User: How can a nanobody grip a largely helical surface where small alanines and a tryptophan lie among charged and polar side chains? The target is arsenate reductase from Rhodobacterales.

Target sequence: MVIYGLSTCSECRKAQKALEAEGRDVSFRDIRAEPLSEAELAEFITEFGDRLVDRSTNDYRALSAWQKASEVDAQIAAQPKVMARPVVRDGDRLYLGWDAAVQAALSDAPTR

Starting nanobody: DVQLVESGGGLVQPGGSLRLSCAASGFTLSTNSVGWFRQAPGKEREFIGAILEGYDRAFYAISEKGRFTISRDNSKNTLYLQMNSLRPEDTAVYYCAKIKWTPESGHMYIDYWGQGTLVTVSS

Modelled complex:
Amino acid sequence: MVIYGLSTCSECRKAQKALEAEGRDVSFRDIRAEPLSEAELAEFITEFGDRLVDRSTNDYRALSAWQKASEVDAQIAAQPKVMARPVVRDGDRLYLGWDAAVQAALSDAPTR
Amino acid sequence: DVQLVESGGGLVQPGGSLRLSCAASGFTLSTNSVGWFRQAPGKEREFIGAILEGYDRAFYAISEKGRFTISRDNSKNTLYLQMNSLRPEDTAVYYCAKIKWTPESGHMYIDYWGQGTLVTVSS
Repeated sequence: MVIYGLSTCSECRKAQKALEAEGRDVSFRDIRAEPLSEAELAEFITEFGDRLVDRSTNDYRALSAWQKASEVDAQIAAQPKVMARPVVRDGDRLYLGWDAAVQAALSDAPTR
Repeated sequence: DVQLVESGGGLVQPGGSLRLSCAASGFTLSTNSVGWFRQAPGKEREFIGAILEGYDRAFYAISEKGRFTISRDNSKNTLYLQMNSLRPEDTAVYYCAKIKWTPESGHMYIDYWGQGTLVTVSS
């Protein structure tokens, strides 16, 4: 599974540590060091829409007026730090954030 | 020397279409971020959309989705703005711009502006 986020993000580190403690094989993708591809960005936008940008961050507030007027994909392509995080990929499934619902979904063994 | 020369502006009736061109010299479009802006009389300069460095498609302002299409021809080093279903509110000077991206700060700046081309939408 893959966690997409920033190496400086405490929620991303918490998610990684918790999933590794459960015995999951976790790769970490720092999206500033290795930006999302066009395909990855499109996939995340399809899944999360407007939720993919965290407008509460200082990095979002620092965007210019015309960057804030652009679509979500443009904002993240230009400034990866505005992406809401973590994004957790488990096979074909994507999850956003690290709340109790996400933790429960990722901790369950596959059910039939 | 970096130059951006817009052309194709003029008078058009409401509901009409117009294609603007921006001929670039002194840099390569395919390896730089470039975009379109406009300024209506008495208003601030407004972002329309851009092709960002590293991408093969345009990104748009939320308000411009669906009527305007940005494309480029790398063999002619030229950026285009296709405008459809034009309205009187689209009357403005349209500018091509070379966009400087500073990944360390994540901010985008306008490095160079073209001289602009006037589009008037009036019956």

Reply: It has to cover nonpolar surface while leaving the polar groups with partners or water. All structures and outcomes here are computed, and none is measured. Numbering is sequential along each chain, with no antibody scheme.

User: Each trial mutates the running best, initially the starting nanobody. What does His107Asn do in CDR3?

Reply: Computed binding holds steady. Histidine rests against the target's Ala62 and hydrogen-bonds to its backbone, whereas asparagine only grazes Ala62 and Gln79, so that bond seems dispensable.

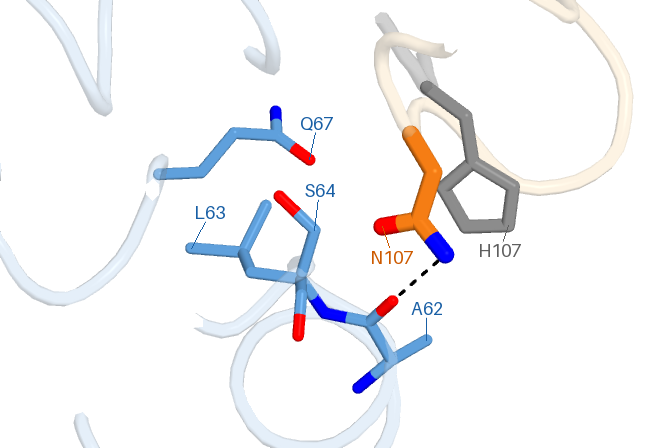
His107Asn, with the old side chain gray, the new one orange, and target Ala62, Leu63, Ser64 and Gln67 blue. Dashes in these pictures mark polar contacts in a single prediction; the text follows the consensus of the predictions, so the two can differ.

User: And Phe59Ile, in CDR2?

Reply: It is predicted to destabilize the complex severely. Phenylalanine lies across target Asp73, Ala74 and Ala77, and with isoleucine no reliable binding arrangement emerges. A flat ring probably covers this helix face better than a short, branched chain.

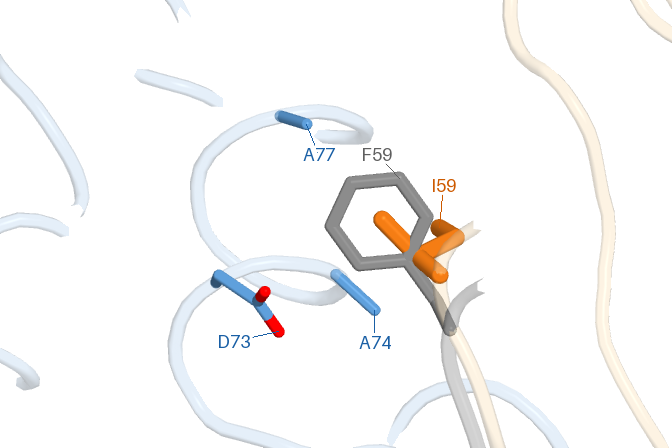
Phe59Ile beside target Asp73, Ala74 and Ala77.

User: What about Asp56Glu in the same loop?

Reply: Computed binding is about the same. Aspartate sits near the like-charged target Glu38, while glutamate makes a backbone hydrogen bond to it but remains negative.

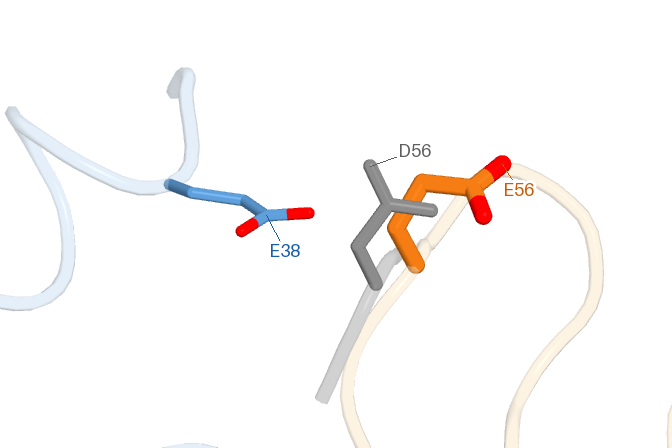
Asp56Glu beside target Glu38.

User: How does the neighboring Tyr55Asn fare?

Reply: Computed binding goes down sharply. Tyrosine presses against target Glu38 and Ala77, and the asparagine variant cannot be placed with confidence. A small amide likely cannot span that surface.

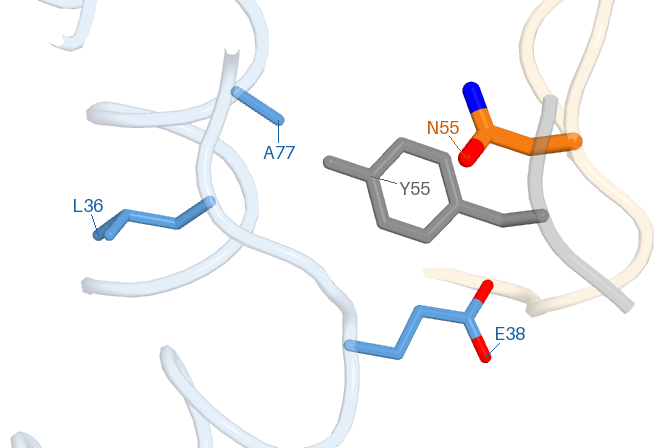
Tyr55Asn with target Leu36, Glu38 and Ala77.

User: What happens with Ser105Leu in CDR3?

Reply: Predicted stability is essentially unchanged. Serine makes a backbone hydrogen bond to target Gln79, which leucine merely brushes, so the added nonpolar bulk apparently finds little to cover.

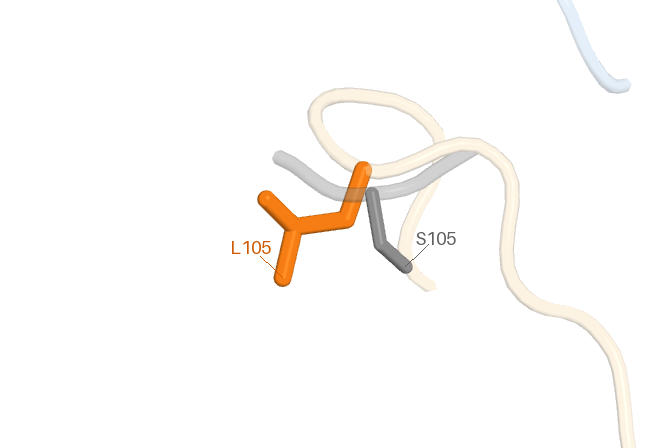
Ser105Leu, with no target residue close enough to draw.

User: And Gly106Thr, next along the loop?

Reply: Computed binding stays level. Glycine's faint contacts with target Gln67, Ala78 and Gln79 give way to equally faint ones with Asp59, Gln79 and Lys81.

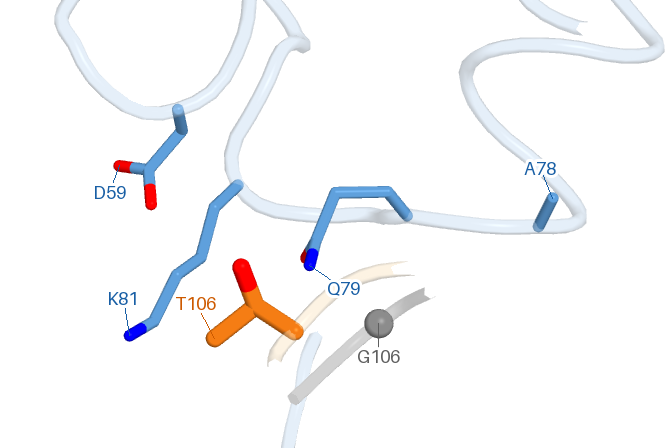
Gly106Thr with target Asp59, Ala78, Gln79 and Lys81.

User: What does Glu104Trp do in CDR3?

Reply: It leaves computed binding about where it was. Tryptophan leans on target Arg32, which glutamate hardly reaches, but the binder's Phe47 loses its packing against target Ser70. The two changes may cancel.

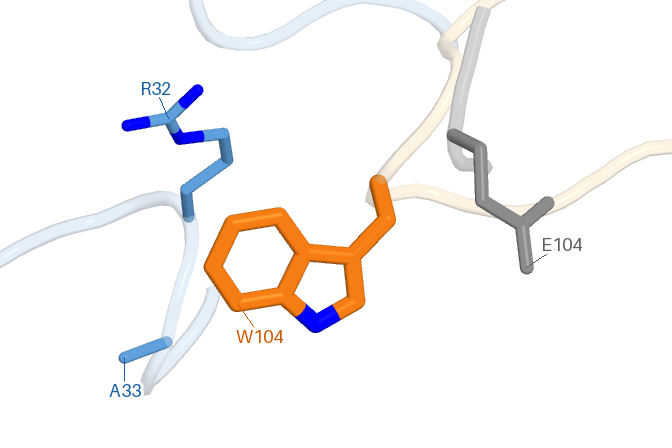
Glu104Trp with target Arg32 and Ala33.

User: And Glu104Tyr?

Reply: The mutation is predicted to be neutral. Glutamate's marginal contact with target Arg32 goes, and tyrosine finds no consistent partner, suggesting that this side chain matters little.

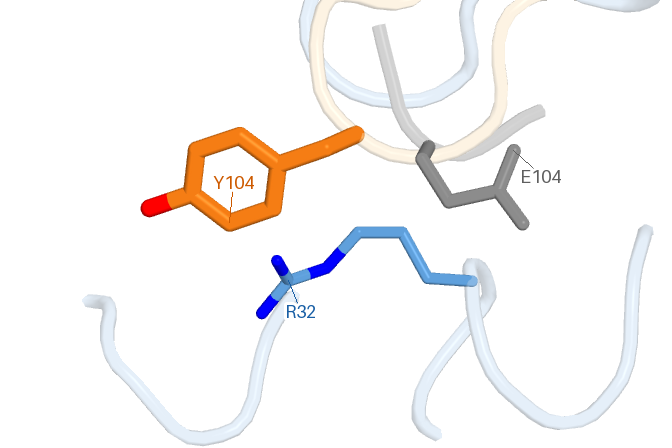
Glu104Tyr near target Arg32.

User: How about Gly106Tyr?

Reply: Computed binding shows no real change. Unlike glycine, tyrosine packs against and hydrogen-bonds to target Lys81, and the binder's Ile110 gains packing on target Trp66. The contacts do not explain why no benefit follows.

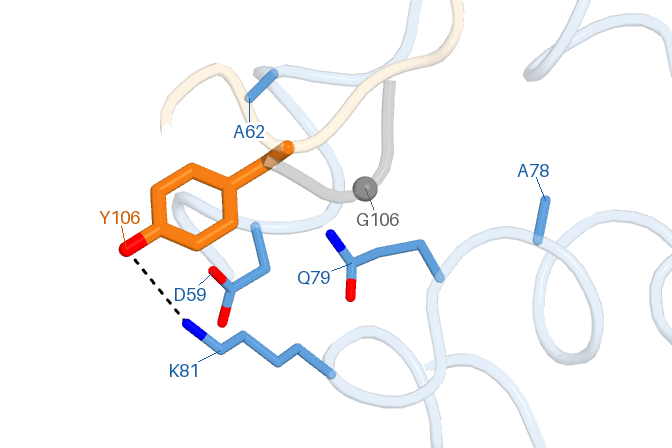
Gly106Tyr with target Asp59, Ala62, Ala78, Gln79 and Lys81.

User: What comes of Leu52Phe in CDR2?

Reply: Computed binding goes up, and this variant becomes the running best. Leucine only skims target Ala74 and Ala77, while phenylalanine settles onto Ala74. Alanine's small methyl group leaves the helix surface shallow, and the larger ring plausibly closes the gap.

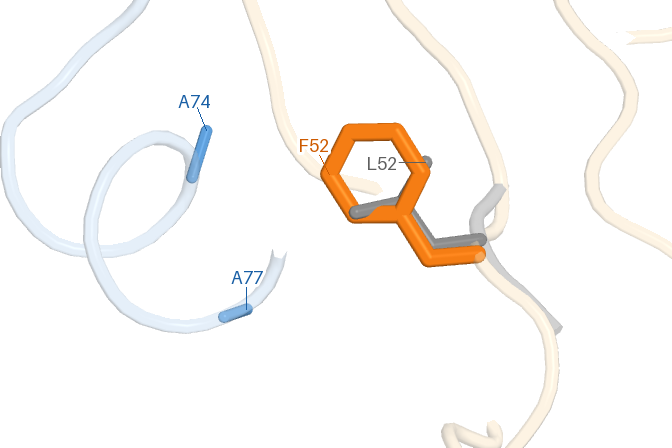
Leu52Phe beside target Ala74 and Ala77.

User: With Phe52 in place, what does Tyr55Leu do?

Reply: It is predicted to destabilize the complex greatly. Tyrosine's packing against target Glu38 and Ala77 gives way to a model with no dependable placement. Since leucine and asparagine both fall short, the ring's reach or its hydroxyl probably matters more than nonpolar character alone.

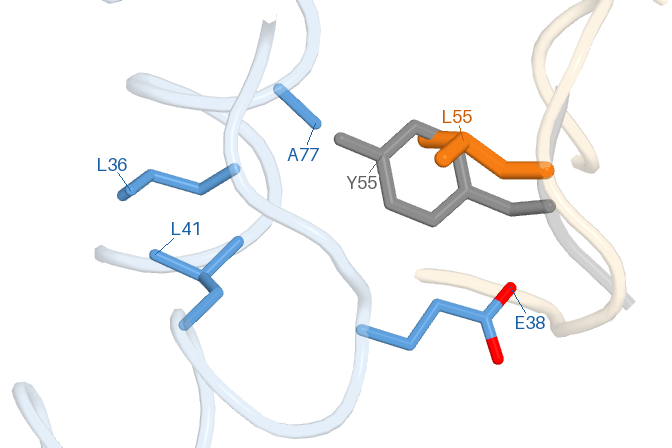
Tyr55Leu with target Leu36, Glu38, Leu41 and Ala77.

User: And Asp56Glu on this background?

Reply: Computed binding is much the same. Both acids make a backbone hydrogen bond to target Glu38. Elsewhere, binder Gly106 gains a backbone hydrogen bond to target Gln79, while binder His107 loses its bond to target Ala62.

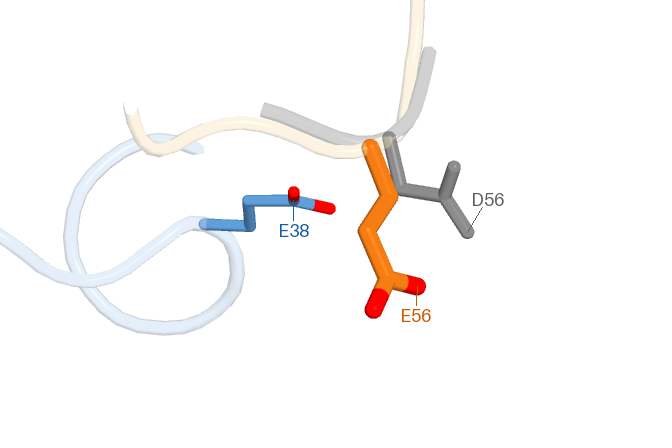
Asp56Glu near target Glu38.

User: What about Trp101Tyr in CDR3?

Reply: Predicted stability holds. Either residue rests on target Ala78 and hydrogen-bonds to its backbone, so the hydroxyl seems able to stand in for the indole NH.

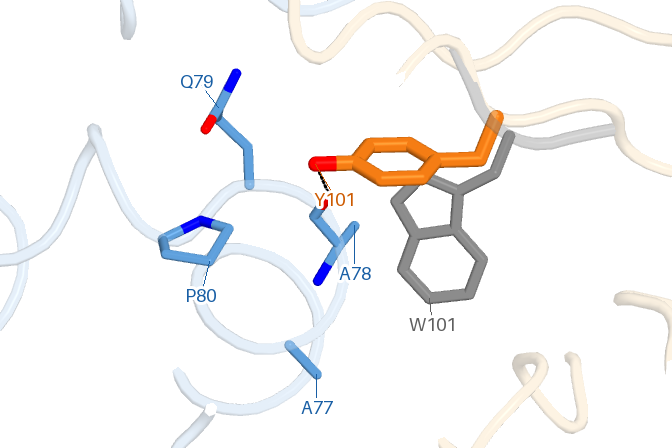
Trp101Tyr with target Ala77, Ala78, Gln79 and Pro80.

User: How does Ile110Tyr fare, further along CDR3?

Reply: Computed binding goes down steeply. Isoleucine lightly touches target Trp66, whereas tyrosine keeps no lasting target contact, and the binder's Ile99 also loses its packing on Trp66. The bulky ring may disturb how the loop fits around that tryptophan.

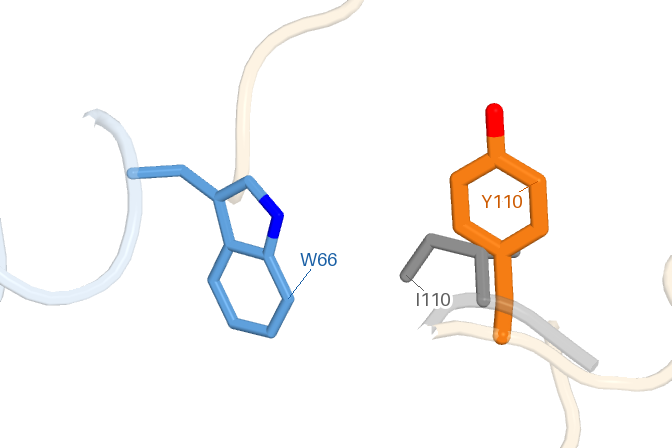
Ile110Tyr near target Trp66.

User: And Ile99Leu in that loop?

Reply: It is predicted to stabilize the complex, and joins Phe52 in the running best. Both isomers pack against target Trp66, but with leucine, target Gln79 gains packing from binder Trp101 and a backbone hydrogen bond from binder Gly106. Moving the branch away from the backbone may let CDR3 sit more snugly.

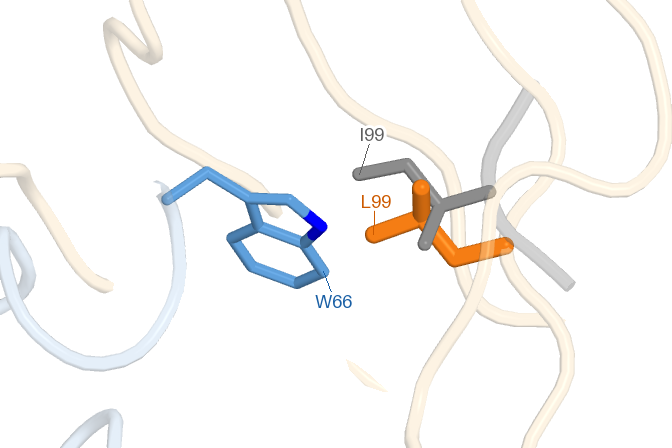
Ile99Leu beside target Trp66.

User: What does Trp101Arg do from there?

Reply: Computed binding goes up, so the running best takes on Arg101 too. Tryptophan here lies against target Gln79. Arginine instead packs against target Ala78 and hydrogen-bonds to the backbones of Ala77 and Ala78, while binder Ser105 gains a backbone hydrogen bond to Gln79. Arginine's several donors probably suit carbonyls exposed at the helix end, where tryptophan or tyrosine offers a single donor.

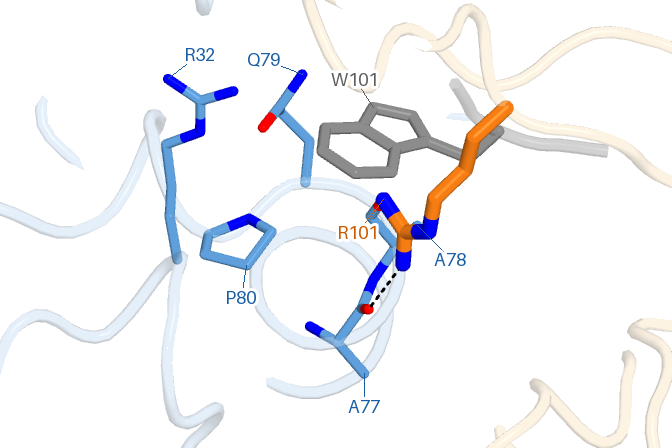
Trp101Arg with target Arg32, Ala77, Ala78, Gln79 and Pro80.

User: How does Asp56Glu behave alongside those mutations?

Reply: Computed binding again stays level. The backbone hydrogen bond to target Glu38 persists and the close approach of like charges disappears, suggesting that this repulsion costs little.

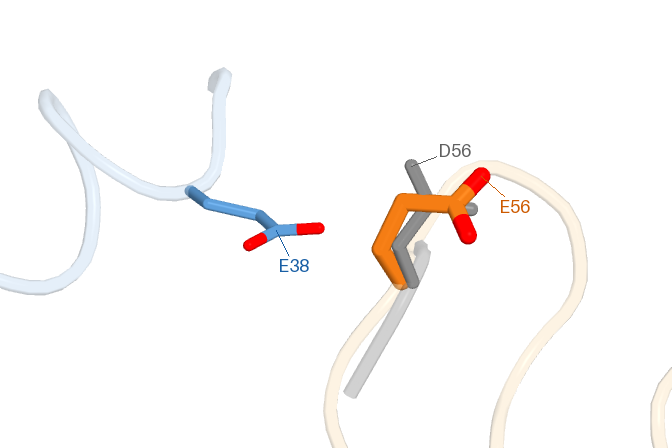
Asp56Glu with target Glu38.

User: What about Gly106Asn?

Reply: No appreciable change in stability is predicted. Asparagine keeps glycine's backbone hydrogen bond to target Gln79 and adds packing and another hydrogen bond there. Such polar contacts may only replace bonds to water.

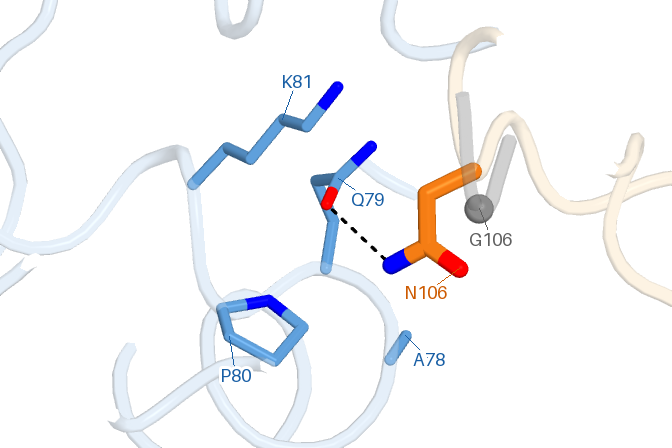
Gly106Asn with target Ala78, Gln79, Pro80 and Lys81.

User: And Tyr55Asn on this running best?

Reply: Computed binding goes far down. Tyrosine now hydrogen-bonds to the backbone of target Leu36 as well as covering Glu38 and Ala77, while asparagine holds no persistent contact. The gains elsewhere apparently cannot make up for it.

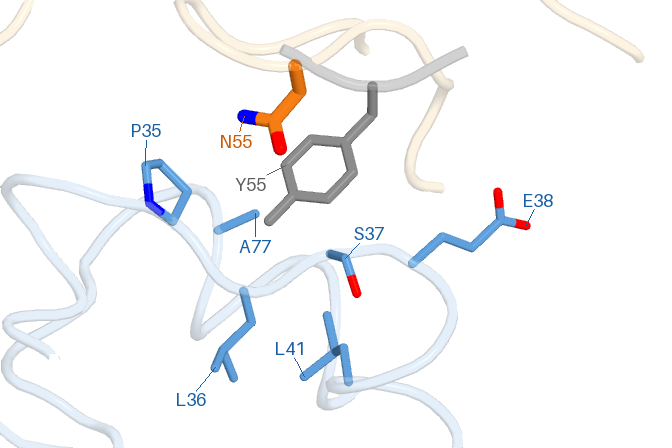
Tyr55Asn with target Pro35, Leu36, Ser37, Glu38, Leu41 and Ala77.

User: Which variant ranks highest overall?

Reply: The one combining Leu52Phe, Ile99Leu and Trp101Arg, whose computed binding is far above that of the start.

Its sequence is: DVQLVESGGGLVQPGGSLRLSCAASGFTLSTNSVGWFRQAPGKEREFIGAIFEGYDRAFYAISEKGRFTISRDNSKNTLYLQMNSLRPEDTAVYYCAKLKRTPESGHMYIDYWGQGTLVTVSS

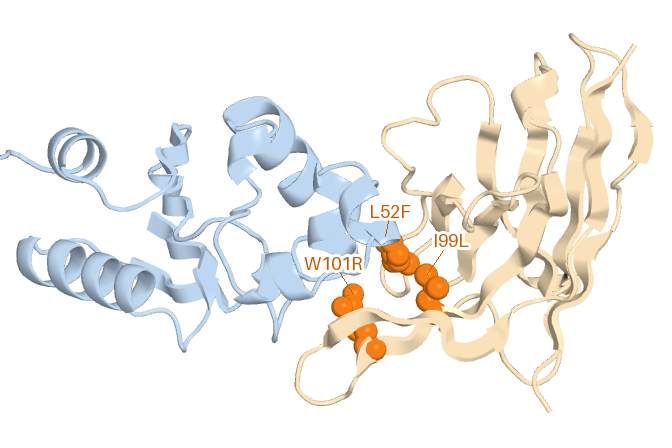
The whole complex, with the target pale blue, the binder pale orange, and the side chains changed by Leu52Phe, Ile99Leu and Trp101Arg as orange spheres.

User: So what does this target want from a binder?

Reply: The predictions favor aromatic rings over the target helix bearing Ala74 and Ala77, supplied by binder Phe52, Tyr55 and Phe59. Around target Trp66 they favor a fitted nonpolar cluster, with binder Leu99 and Ile110 alongside Phe37, Phe47 and Met108. At binder position 101, they prefer arginine, donating hydrogen bonds to the backbone of target Ala77 and Ala78.

The model also pairs binder Arg57 with target Asp73 in a salt bridge, and the backbones of binder Tyr60 and Ile62 with those of target Glu71 and Ala69, though no trial tests these contacts.

Binder positions 56 and 104 to 107 tolerate the mutations tried without predicted gain, even when contacts are added. What the predictions argue against is trading the rings at binder positions 55 and 59 for smaller, nonaromatic side chains, or putting a bulky tyrosine at 110, beside the target's tryptophan.